# Nanobody variants at a β-sheet face of a RusA endonuclease

The target is a RusA family crossover junction endodeoxyribonuclease from Bacillota, or possibly one domain of it. The site is a face of β-strands bearing aromatic and polar side chains, bordered by loops and part of a helix. The binder is a nanobody (VHH).

Target sequence: MTSFTVHGEPQGKARPRAVRQSGAMHIYTPQKTKDYEREIAMAYKTQCSGMFSGAVSVTICAYFKIPKSASRKRVLEMIEDEIKPTKKPDADNIAKAVCDALNGIAYKDDSCVVQLNVEKFYAKEPYIRVYISEA

Starting nanobody: QVQLQESGGGLVQAGGSLRLSCAASGRDITINAVGWYRQAPGKERELVATIFGSGRTAYADSVRGRFTIARDNAKNTVYLQMNSLNPEDTAVYYCNAVDPLGSAKEGDGYWGQGTQVTVSS

A model of the two together, with the target as the first chain:
């Protein structure tokens, strides 16, 4: 079992975009998504070692920044998980970014992920923490 | 600031049991992922058990079925029940809590000082 941290606001995998140029459709992945996936992969490589050989369980704890405008009372409610983040990115998009980034790095193929959990929280400083265990 | 204090370590015979405690002060730990790590001499620190904010648990294969992690929110404490101990479980045990306040260079989170567990044959 291992874990690692990626600092910064949680990000989700953007859907590939189709744009029409010169009468043709082009499909691309936004650069922001590619950069985040590289950051996740680097965090695993620097904080963890090796590759899981079998089925794995992945848990992602995503910590969103508490708004500066929040009252003292509201800040306490957010820290105590009485108020949960209900904003973008969606939990499934966060999971997709993490799982795709670790493909061929933490495990051979993301089909090895047999259990996937995402939990969204508030924190004063934003980050994600990813846990990987043998299933 | 969260402060963590481990207790419950000691010397025990092989096949015996110990219960470690991780008491947190200054904060409710119900929303933190709390992990137990251990470090044997000359080895890297390894994560052996985790309890998540949801109450779900995860274990390393080396301790699965023998160790149980549990949370008591009323006492702001996380426990590690260690059964069927063997000499390979000898290590310093640390608890680690994730910090929702983002004090914040916490790639590591908060750590306790550690408690020694020694299992004699």
């Amino acid at each position: 079992m291992t874990s690692f941290t990626v600092h910064g606001e949680p990000q989700g995998k953007a859907r590939p975009r189709a744009v029409r140029q010169s009468g043709a459709m082009h499909i691309y992945t936004p650069q922001k998504t590619k950069d985040y996936e590289r950051e996740i992969a680097m965090a695993y490589k620097t904080q963890c070692s090796g590759m899981f050989s079998g089925a794995v369980s992945v848990t992602i704890c995503a910590y969103f920044k508490i708004p500066k405008s929040a009252s003292r009372k509201r800040v306490l409610e957010m820290i105590e998980d009485e108020i949960k983040p209900t904003k973008k990115p969606d939990a499934d998009n966060i999971a997709k970014a993490v799982c795709d980034a670790l493909n061929g790095i933490a495990y051979k193929d993301d089909s090895c992920v047999v259990q996937l959990n995402v939990e969204k929280f508030y924190a004063k400083e934003p980050y994600i923490r990813v846990y990987i265990s043998e299933a | 600031q969260v402060q963590l204090q481990e207790s419950g370590g000691g010397l025990v015979q092989a096949g015996g049991s110990l219960r470690l405690s991780c008491a947190a002060s200054g904060r409710d730990i119900t929303i933190n992922a709390v992990g137990w790590y251990r470090q044997a001499p000359g080895k890297e620190r390894e994560l052996v058990a985790t309890i998540f904010g949801s109450g779900r648990t995860a274990y390393a294969d080396s301790v699965r079925g023998r160790f149980t992690i549990a949370r008591d929110n009323a006492k702001n404490t996380v426990y590690l029940q260690m059964n069927s101990l063997n000499p390979e479980d000898t290590a310093v045990y640390y608890c680690n809590a994730v910090d929702p306040l983002g004090s914040a260079k916490e790639g590591d989170g908060y750590w306790g000082q550690g408690t020694q567990v020694t299992v004699s044959s």

All structures and binding effects come from computer modelling rather than measurement. Numbering runs sequentially along each chain and follows no antibody scheme.

In the starting model, binder residues Ala33, Leu47, Thr50 and Phe52 gather around target Tyr131. CDR2 hydrogen-bonds to target Thr59 and Glu119, while CDR3 reaches target Tyr63, Ile79 and Lys124. Each round applies swaps to the best design so far, called the reference, and is judged against it.

## Round 1: I31G and G53A

With I31G in CDR1 and G53A in CDR2, the nanobody is predicted to bind better than the starting design. Binder Ile31 lies against target Ile79, Glu80 and Asp81, whereas glycine only grazes Asp81 and Phe121. Binder Gly53 makes faint contact with target Glu119, but alanine rests on target Phe121. Binder Asn96 also gains a hydrogen bond to target Arg129.

Covering an aromatic ring with a methyl group may help, as may withdrawing a hydrophobic side chain from an acidic patch, but the effects cannot be separated. Both swaps enter the reference.

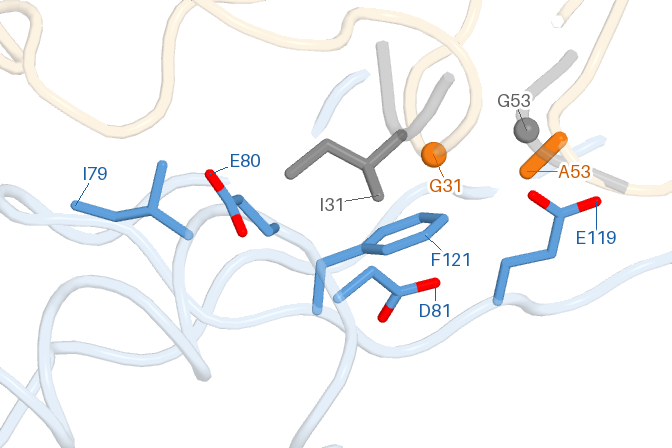
I31G and G53A beside target Ile79, Glu80, Asp81, Glu119 and Phe121, with old side chains gray, new ones orange and target residues blue. The close-ups each come from a single predicted structure, whose polar contacts are dashed; the description keeps to bonds found in a majority of the models.

## Round 2: T50I and P100F

T50I in CDR2 and P100F in CDR3 sharply reduce predicted binding. In the reference, binder Thr50 sits against target Tyr131, and binder Pro100 contacts target Ile79 and Ala123 while its backbone bonds to that of Lys124. The variant cannot be placed reliably, so its contacts are unknown. Both swaps add bulk where the fit may already be close, and neither is kept.

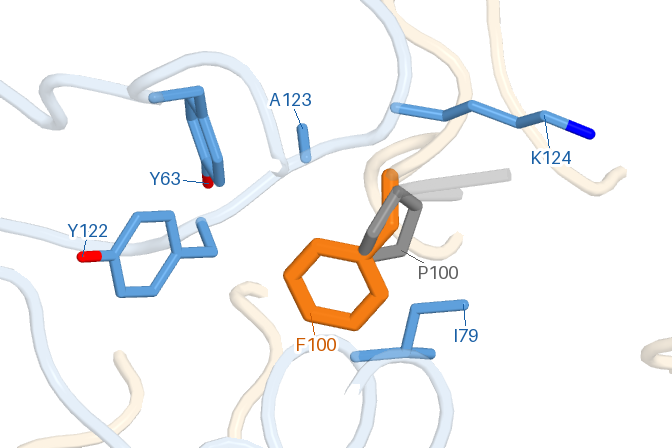
P100F with target Tyr63, Ile79, Tyr122, Ala123 and Lys124.

## Round 3: F52Y and A58M

The CDR2 variant carrying F52Y and A58M is expected to be a far weaker binder. In the reference, binder Phe52 covers target Thr59 and Tyr131, and binder Ala58 meets target Met1. No dependable pose emerges for the variant. Burying a tyrosine hydroxyl without a partner could be costly, or methionine could be too long for its space. The reference stands.

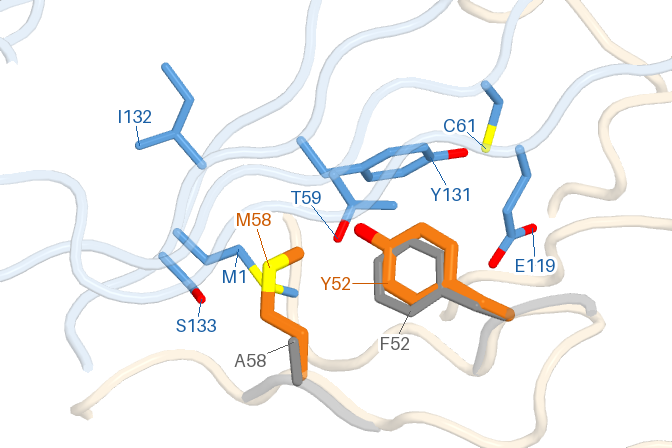
F52Y and A58M overlaid on the reference pose, near target Met1, Thr59, Cys61 and Tyr131.

## Round 4: A33V and V98L

A33V in CDR1 and V98L in CDR3 improve predicted binding. Binder Val33 keeps alanine's contact with target Tyr131. Binder Leu98 retains valine's contact with target Tyr63 and extends to Arg129, although that arginine loses its hydrogen bond with binder Asn96. These modest hydrophobic enlargements plausibly fill space over the sheet, and either could account for the gain. Both are carried forward.

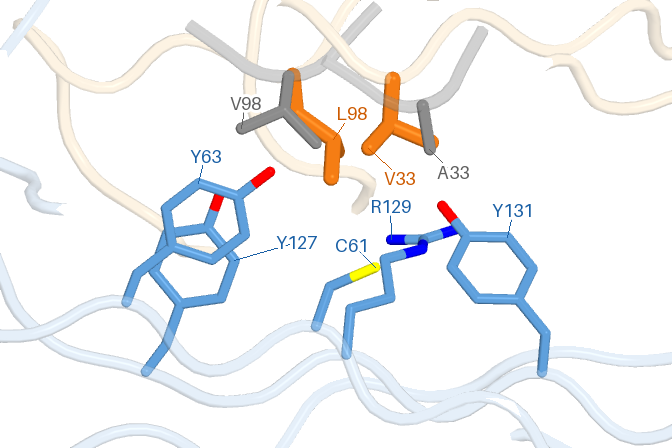
V98L and A33V with target Cys61, Tyr63, Tyr127, Arg129 and Tyr131.

## Round 5: L98I and P100G

After the CDR3 swaps L98I and P100G, the nanobody is predicted to bind much worse. Its pose shifts: binder residue 98 leaves target Tyr63 and Arg129, and residue 100 leaves target Ile79, Ala123 and Lys124. The new residues merely brush another region of the target, around Gln31, Lys34 and Arg38. Binder Val33 and Thr50 also part from target Tyr131, and binder Arg27 from target Ile79.

Glycine may loosen a loop that proline holds in shape, and β-branched isoleucine may fit less well than leucine. Both swaps are dropped.

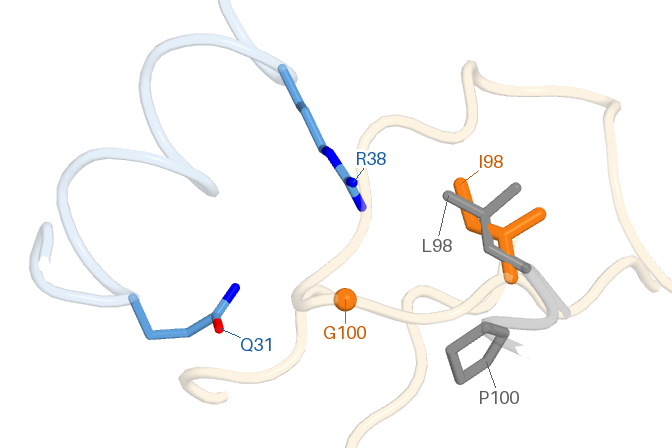
P100G and L98I near target Gln31 and Arg38, with the reference binder overlaid on the variant's pose.

## Round 6: A53P and E106D

Combining A53P in CDR2 with E106D in CDR3 reduces predicted binding. Binder Pro53 contacts target Phe121, as alanine does, while shortening binder Glu106 removes only a marginal contact with target His7. These differences explain little, although proline could strain the CDR2 backbone. The reference is retained.

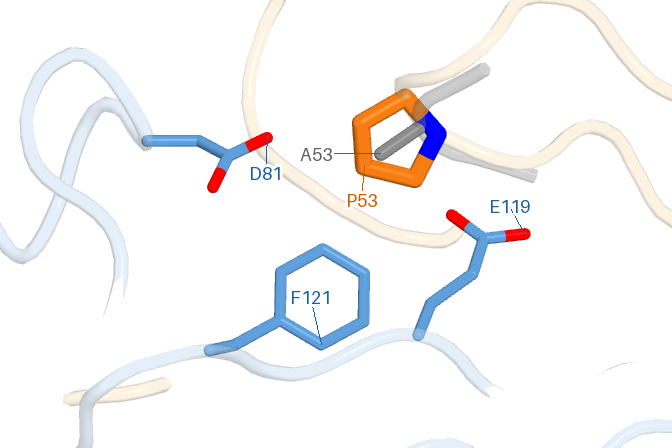
A53P with target Asp81, Glu119 and Phe121.

## Round 7: G31M and T50R

G31M in CDR1 and T50R in CDR2 give what is expected to be a much weaker binder. In the reference, binder Gly31 skims target Asp81 and Phe121, and binder Thr50 abuts target Tyr131. The variant's placement is too uncertain to assign contacts. A long, charged arginine may not fit where threonine sits, though methionine may also contribute. Neither swap is adopted.

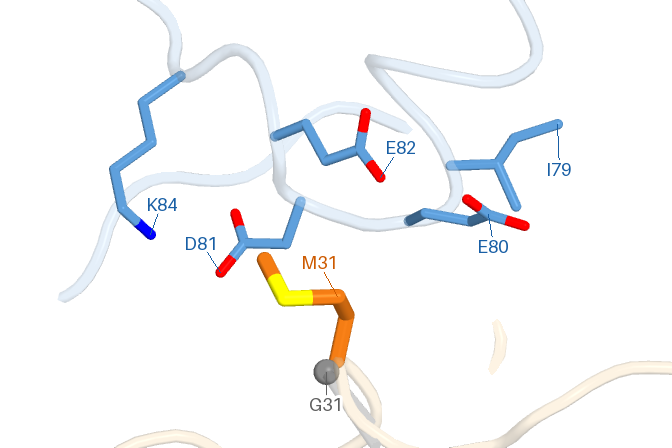
G31M overlaid on the reference pose, with target Ile79, Glu80, Asp81, Glu82 and Lys84.

## Round 8: V33I and T50M

With V33I in CDR1 and T50M in CDR2, predicted binding is greatly reduced. Binder Val33 and Thr50 both lean on target Tyr131 in the reference, so enlarging them together may overcrowd the ring. This remains an inference, because the variant yields no trustworthy pose. The reference keeps valine and threonine.

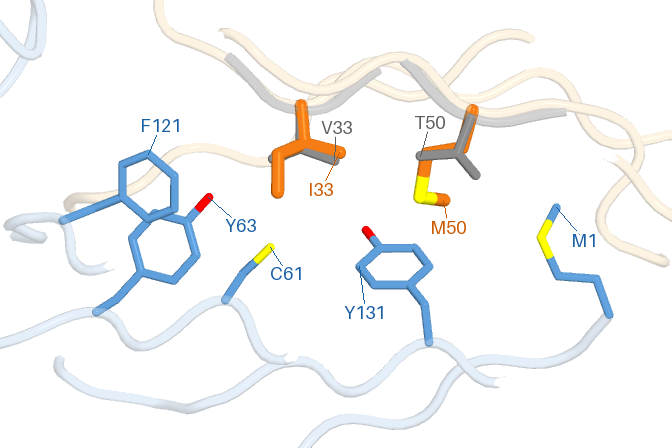
V33I and T50M overlaid on the reference pose, with target Met1, Cys61, Tyr63, Phe121 and Tyr131.

## Round 9: A53N and K105L

The variant with A53N in CDR2 and K105L in CDR3 is predicted to bind worse. Binder Asn53 preserves the contact with target Phe121, and binder Leu105, like lysine, hardly reaches target His7. Elsewhere, binder Arg27 loses contact with target Ile79. Asparagine may bring a polar group into the interface without a partner, but the contacts offer no clear cause. The swaps are set aside.

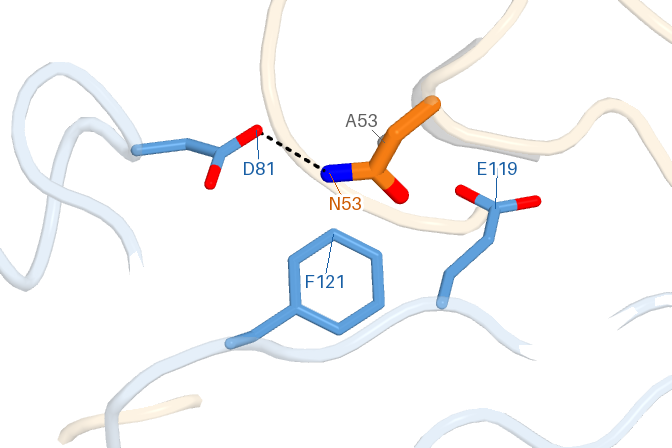
A53N with target Asp81, Glu119 and Phe121.

## Round 10: G31I and A53R

G31I, which restores the starting CDR1 residue, and A53R in CDR2 are together expected to make a stronger binder. Binder Arg53 keeps alanine's contact with target Phe121 and adds a salt bridge to target Asp81. It also hydrogen-bonds through its backbone to target Glu119 and bonds to the backbone of target Lys120. Binder Ile31 holds no persistent contact, where glycine had faint ones, and binder Arg27 leaves target Ile79.

Arginine seems the likelier contributor, since it can lie along an aromatic ring while delivering positive charge to an acidic edge, but it is not tested alone. Both swaps join the reference.

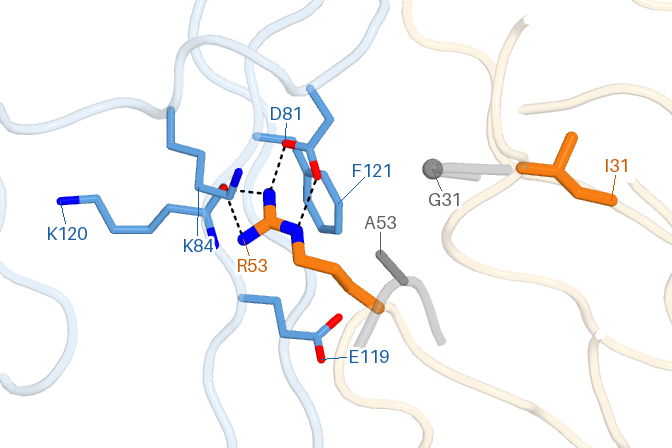
A53R and G31I with target Asp81, Lys84, Glu119, Lys120 and Phe121.

## Round 11: L101Y and E106D

The CDR3 swaps L101Y and E106D leave predicted binding essentially unchanged. Binder Tyr101 maintains leucine's contact with target Ile79 and also reaches Lys124. Binder Asp106 makes a backbone hydrogen bond to target His7, where glutamate has no lasting contact. The added contacts bring no evident net benefit, perhaps because they are exposed to solvent, and the reference stays as it is.

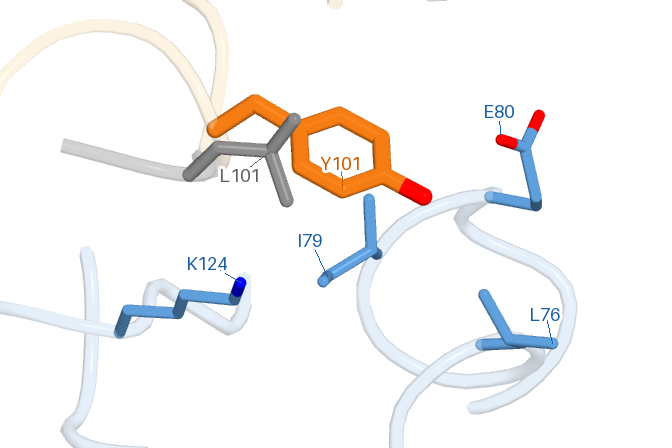
L101Y with target Leu76, Ile79, Glu80 and Lys124.

## Round 12: F52W and D99I

With F52W in CDR2 and D99I in CDR3, the design is predicted to bind far worse. Binder Trp52 still meets target Thr59 and Tyr131 but lacks phenylalanine's contact with Cys61. Binder Ile99 loses aspartate's light contact with target Tyr127. In addition, binder Val33 separates from target Phe121, and binder Arg53 loses its hydrogen bonds to target Glu119 and Lys120.

The larger indole may displace its neighbours, although an effect of Ile99 on CDR3 cannot be excluded. Neither swap is retained.

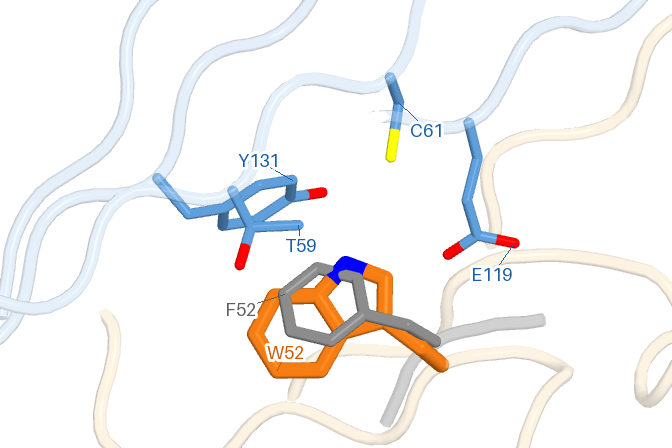
F52W with target Thr59, Cys61, Glu119 and Tyr131.

## Round 13: T30S and R56N

For T30S in CDR1 with R56N in CDR2, predicted binding is about the same. Binder residue 30 has no stable target contact in either form. Binder Arg56 hydrogen-bonds to target Thr59 and Asn117, whereas the shorter asparagine only grazes Asn117. Binder Asp108 also loses a hydrogen bond to target Thr5. These bonds appear to contribute little overall, possibly because water can replace them. The reference is kept.

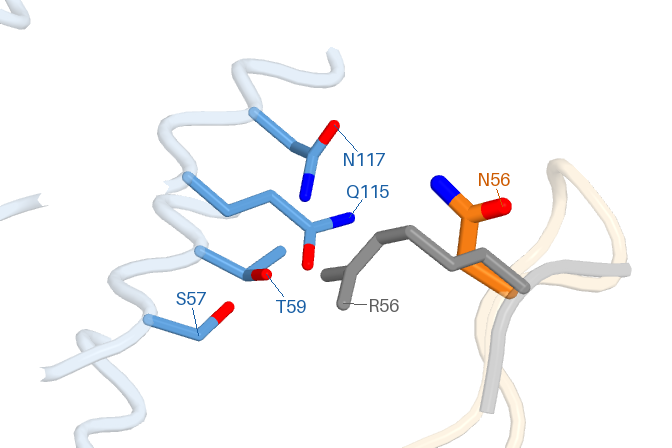
R56N with target Ser57, Thr59, Gln115 and Asn117.

## Round 14: T50L and R53L

T50L and R53L, both in CDR2, strongly reduce predicted binding. Binder Leu50 keeps threonine's contact with target Tyr131 and adds Met1. Binder Leu53 forfeits arginine's salt bridge, hydrogen bonds and contact with target Phe121, and only just reaches target Asp81.

Elsewhere, binder Val33, Ala58 and Pro100 lose target Phe121, Met1 and Ala123, respectively, while binder Asn32 and Glu106 gain hydrogen bonds to target Tyr63 and His7. Lost charge pairing and extra bulk at binder position 50 are both plausible causes. The reference is unaltered.

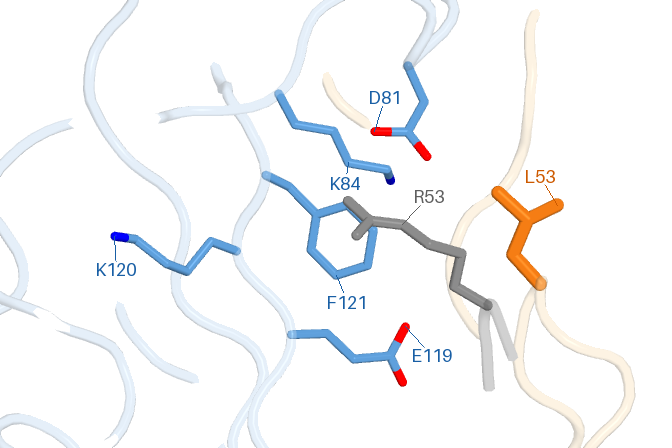
R53L with target Asp81, Lys84, Glu119, Lys120 and Phe121.

## Round 15: L101Y and S103D

When L101Y is paired with S103D in CDR3, predicted binding is improved. Binder Tyr101 rests on target Ile79, as leucine does, and neither serine nor aspartate at binder position 103 engages the target consistently. Binder Asp99 gains a backbone hydrogen bond to target Tyr127, but binder Pro100 loses target Ala123, and binder Arg27 approaches the like-charged target Lys124.

Because L101Y with E106D is neutral in round 11, Asp103 may help indirectly through loop shape or charge, though the contacts do not settle this. Both swaps are kept.

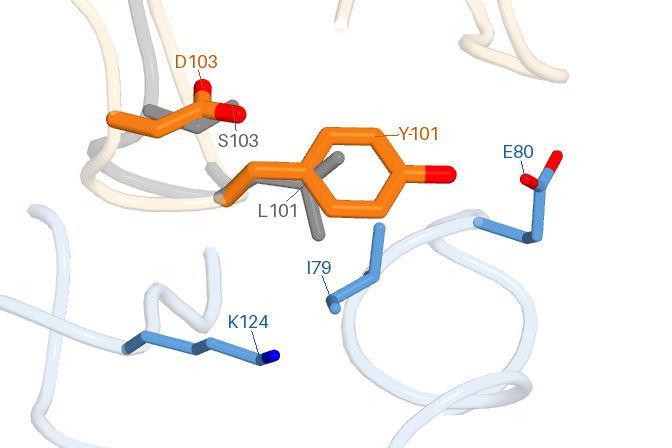
L101Y and S103D with target Ile79, Glu80 and Lys124.

## The best design and what the target favors

The round 15 variant is the best overall and is predicted to bind far better than the start, with a confidently modelled interface. It carries A33V, G53R, V98L, L101Y and S103D.

Final nanobody: QVQLQESGGGLVQAGGSLRLSCAASGRDITINVVGWYRQAPGKERELVATIFRSGRTAYADSVRGRFTIARDNAKNTVYLQMNSLNPEDTAVYYCNALDPYGDAKEGDGYWGQGTQVTVSS

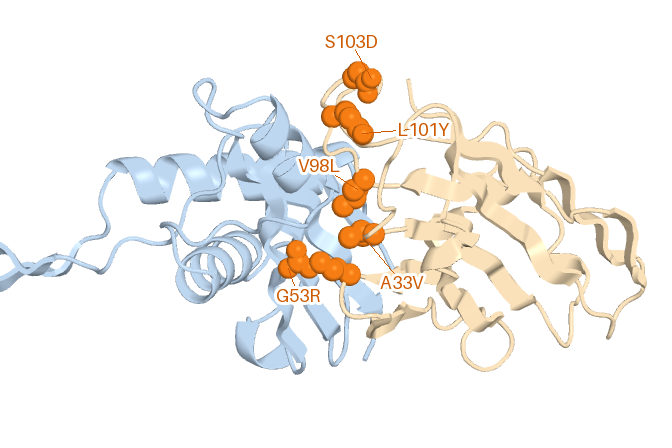
The whole final complex, with the target pale blue, the binder pale orange and side chains that differ from the start as orange spheres.

Since swaps come in pairs, preferences at single positions are inferred. The predictions favor a closely fitted, largely hydrophobic centre: binder Val33, Leu47, a small Thr50 and Phe52 around target Tyr131, with binder Leu98 over target Cys61, Tyr63 and Arg129. At binder position 53 they favor arginine, which spans target Phe121 and Asp81. In CDR3 they favor Pro100, whose backbone pairs with that of target Lys124, followed by a large side chain against target Ile79, best as Tyr101 together with Asp103. Binder positions 30 and 56 appear more tolerant.

The predictions disfavor larger side chains at binder position 50, tyrosine or tryptophan at 52, proline, asparagine or leucine at 53, and glycine or phenylalanine at 100. They favor filling the space over the sheet in small steps and pairing charge at its acidic edge, while avoiding crowding around target Tyr131.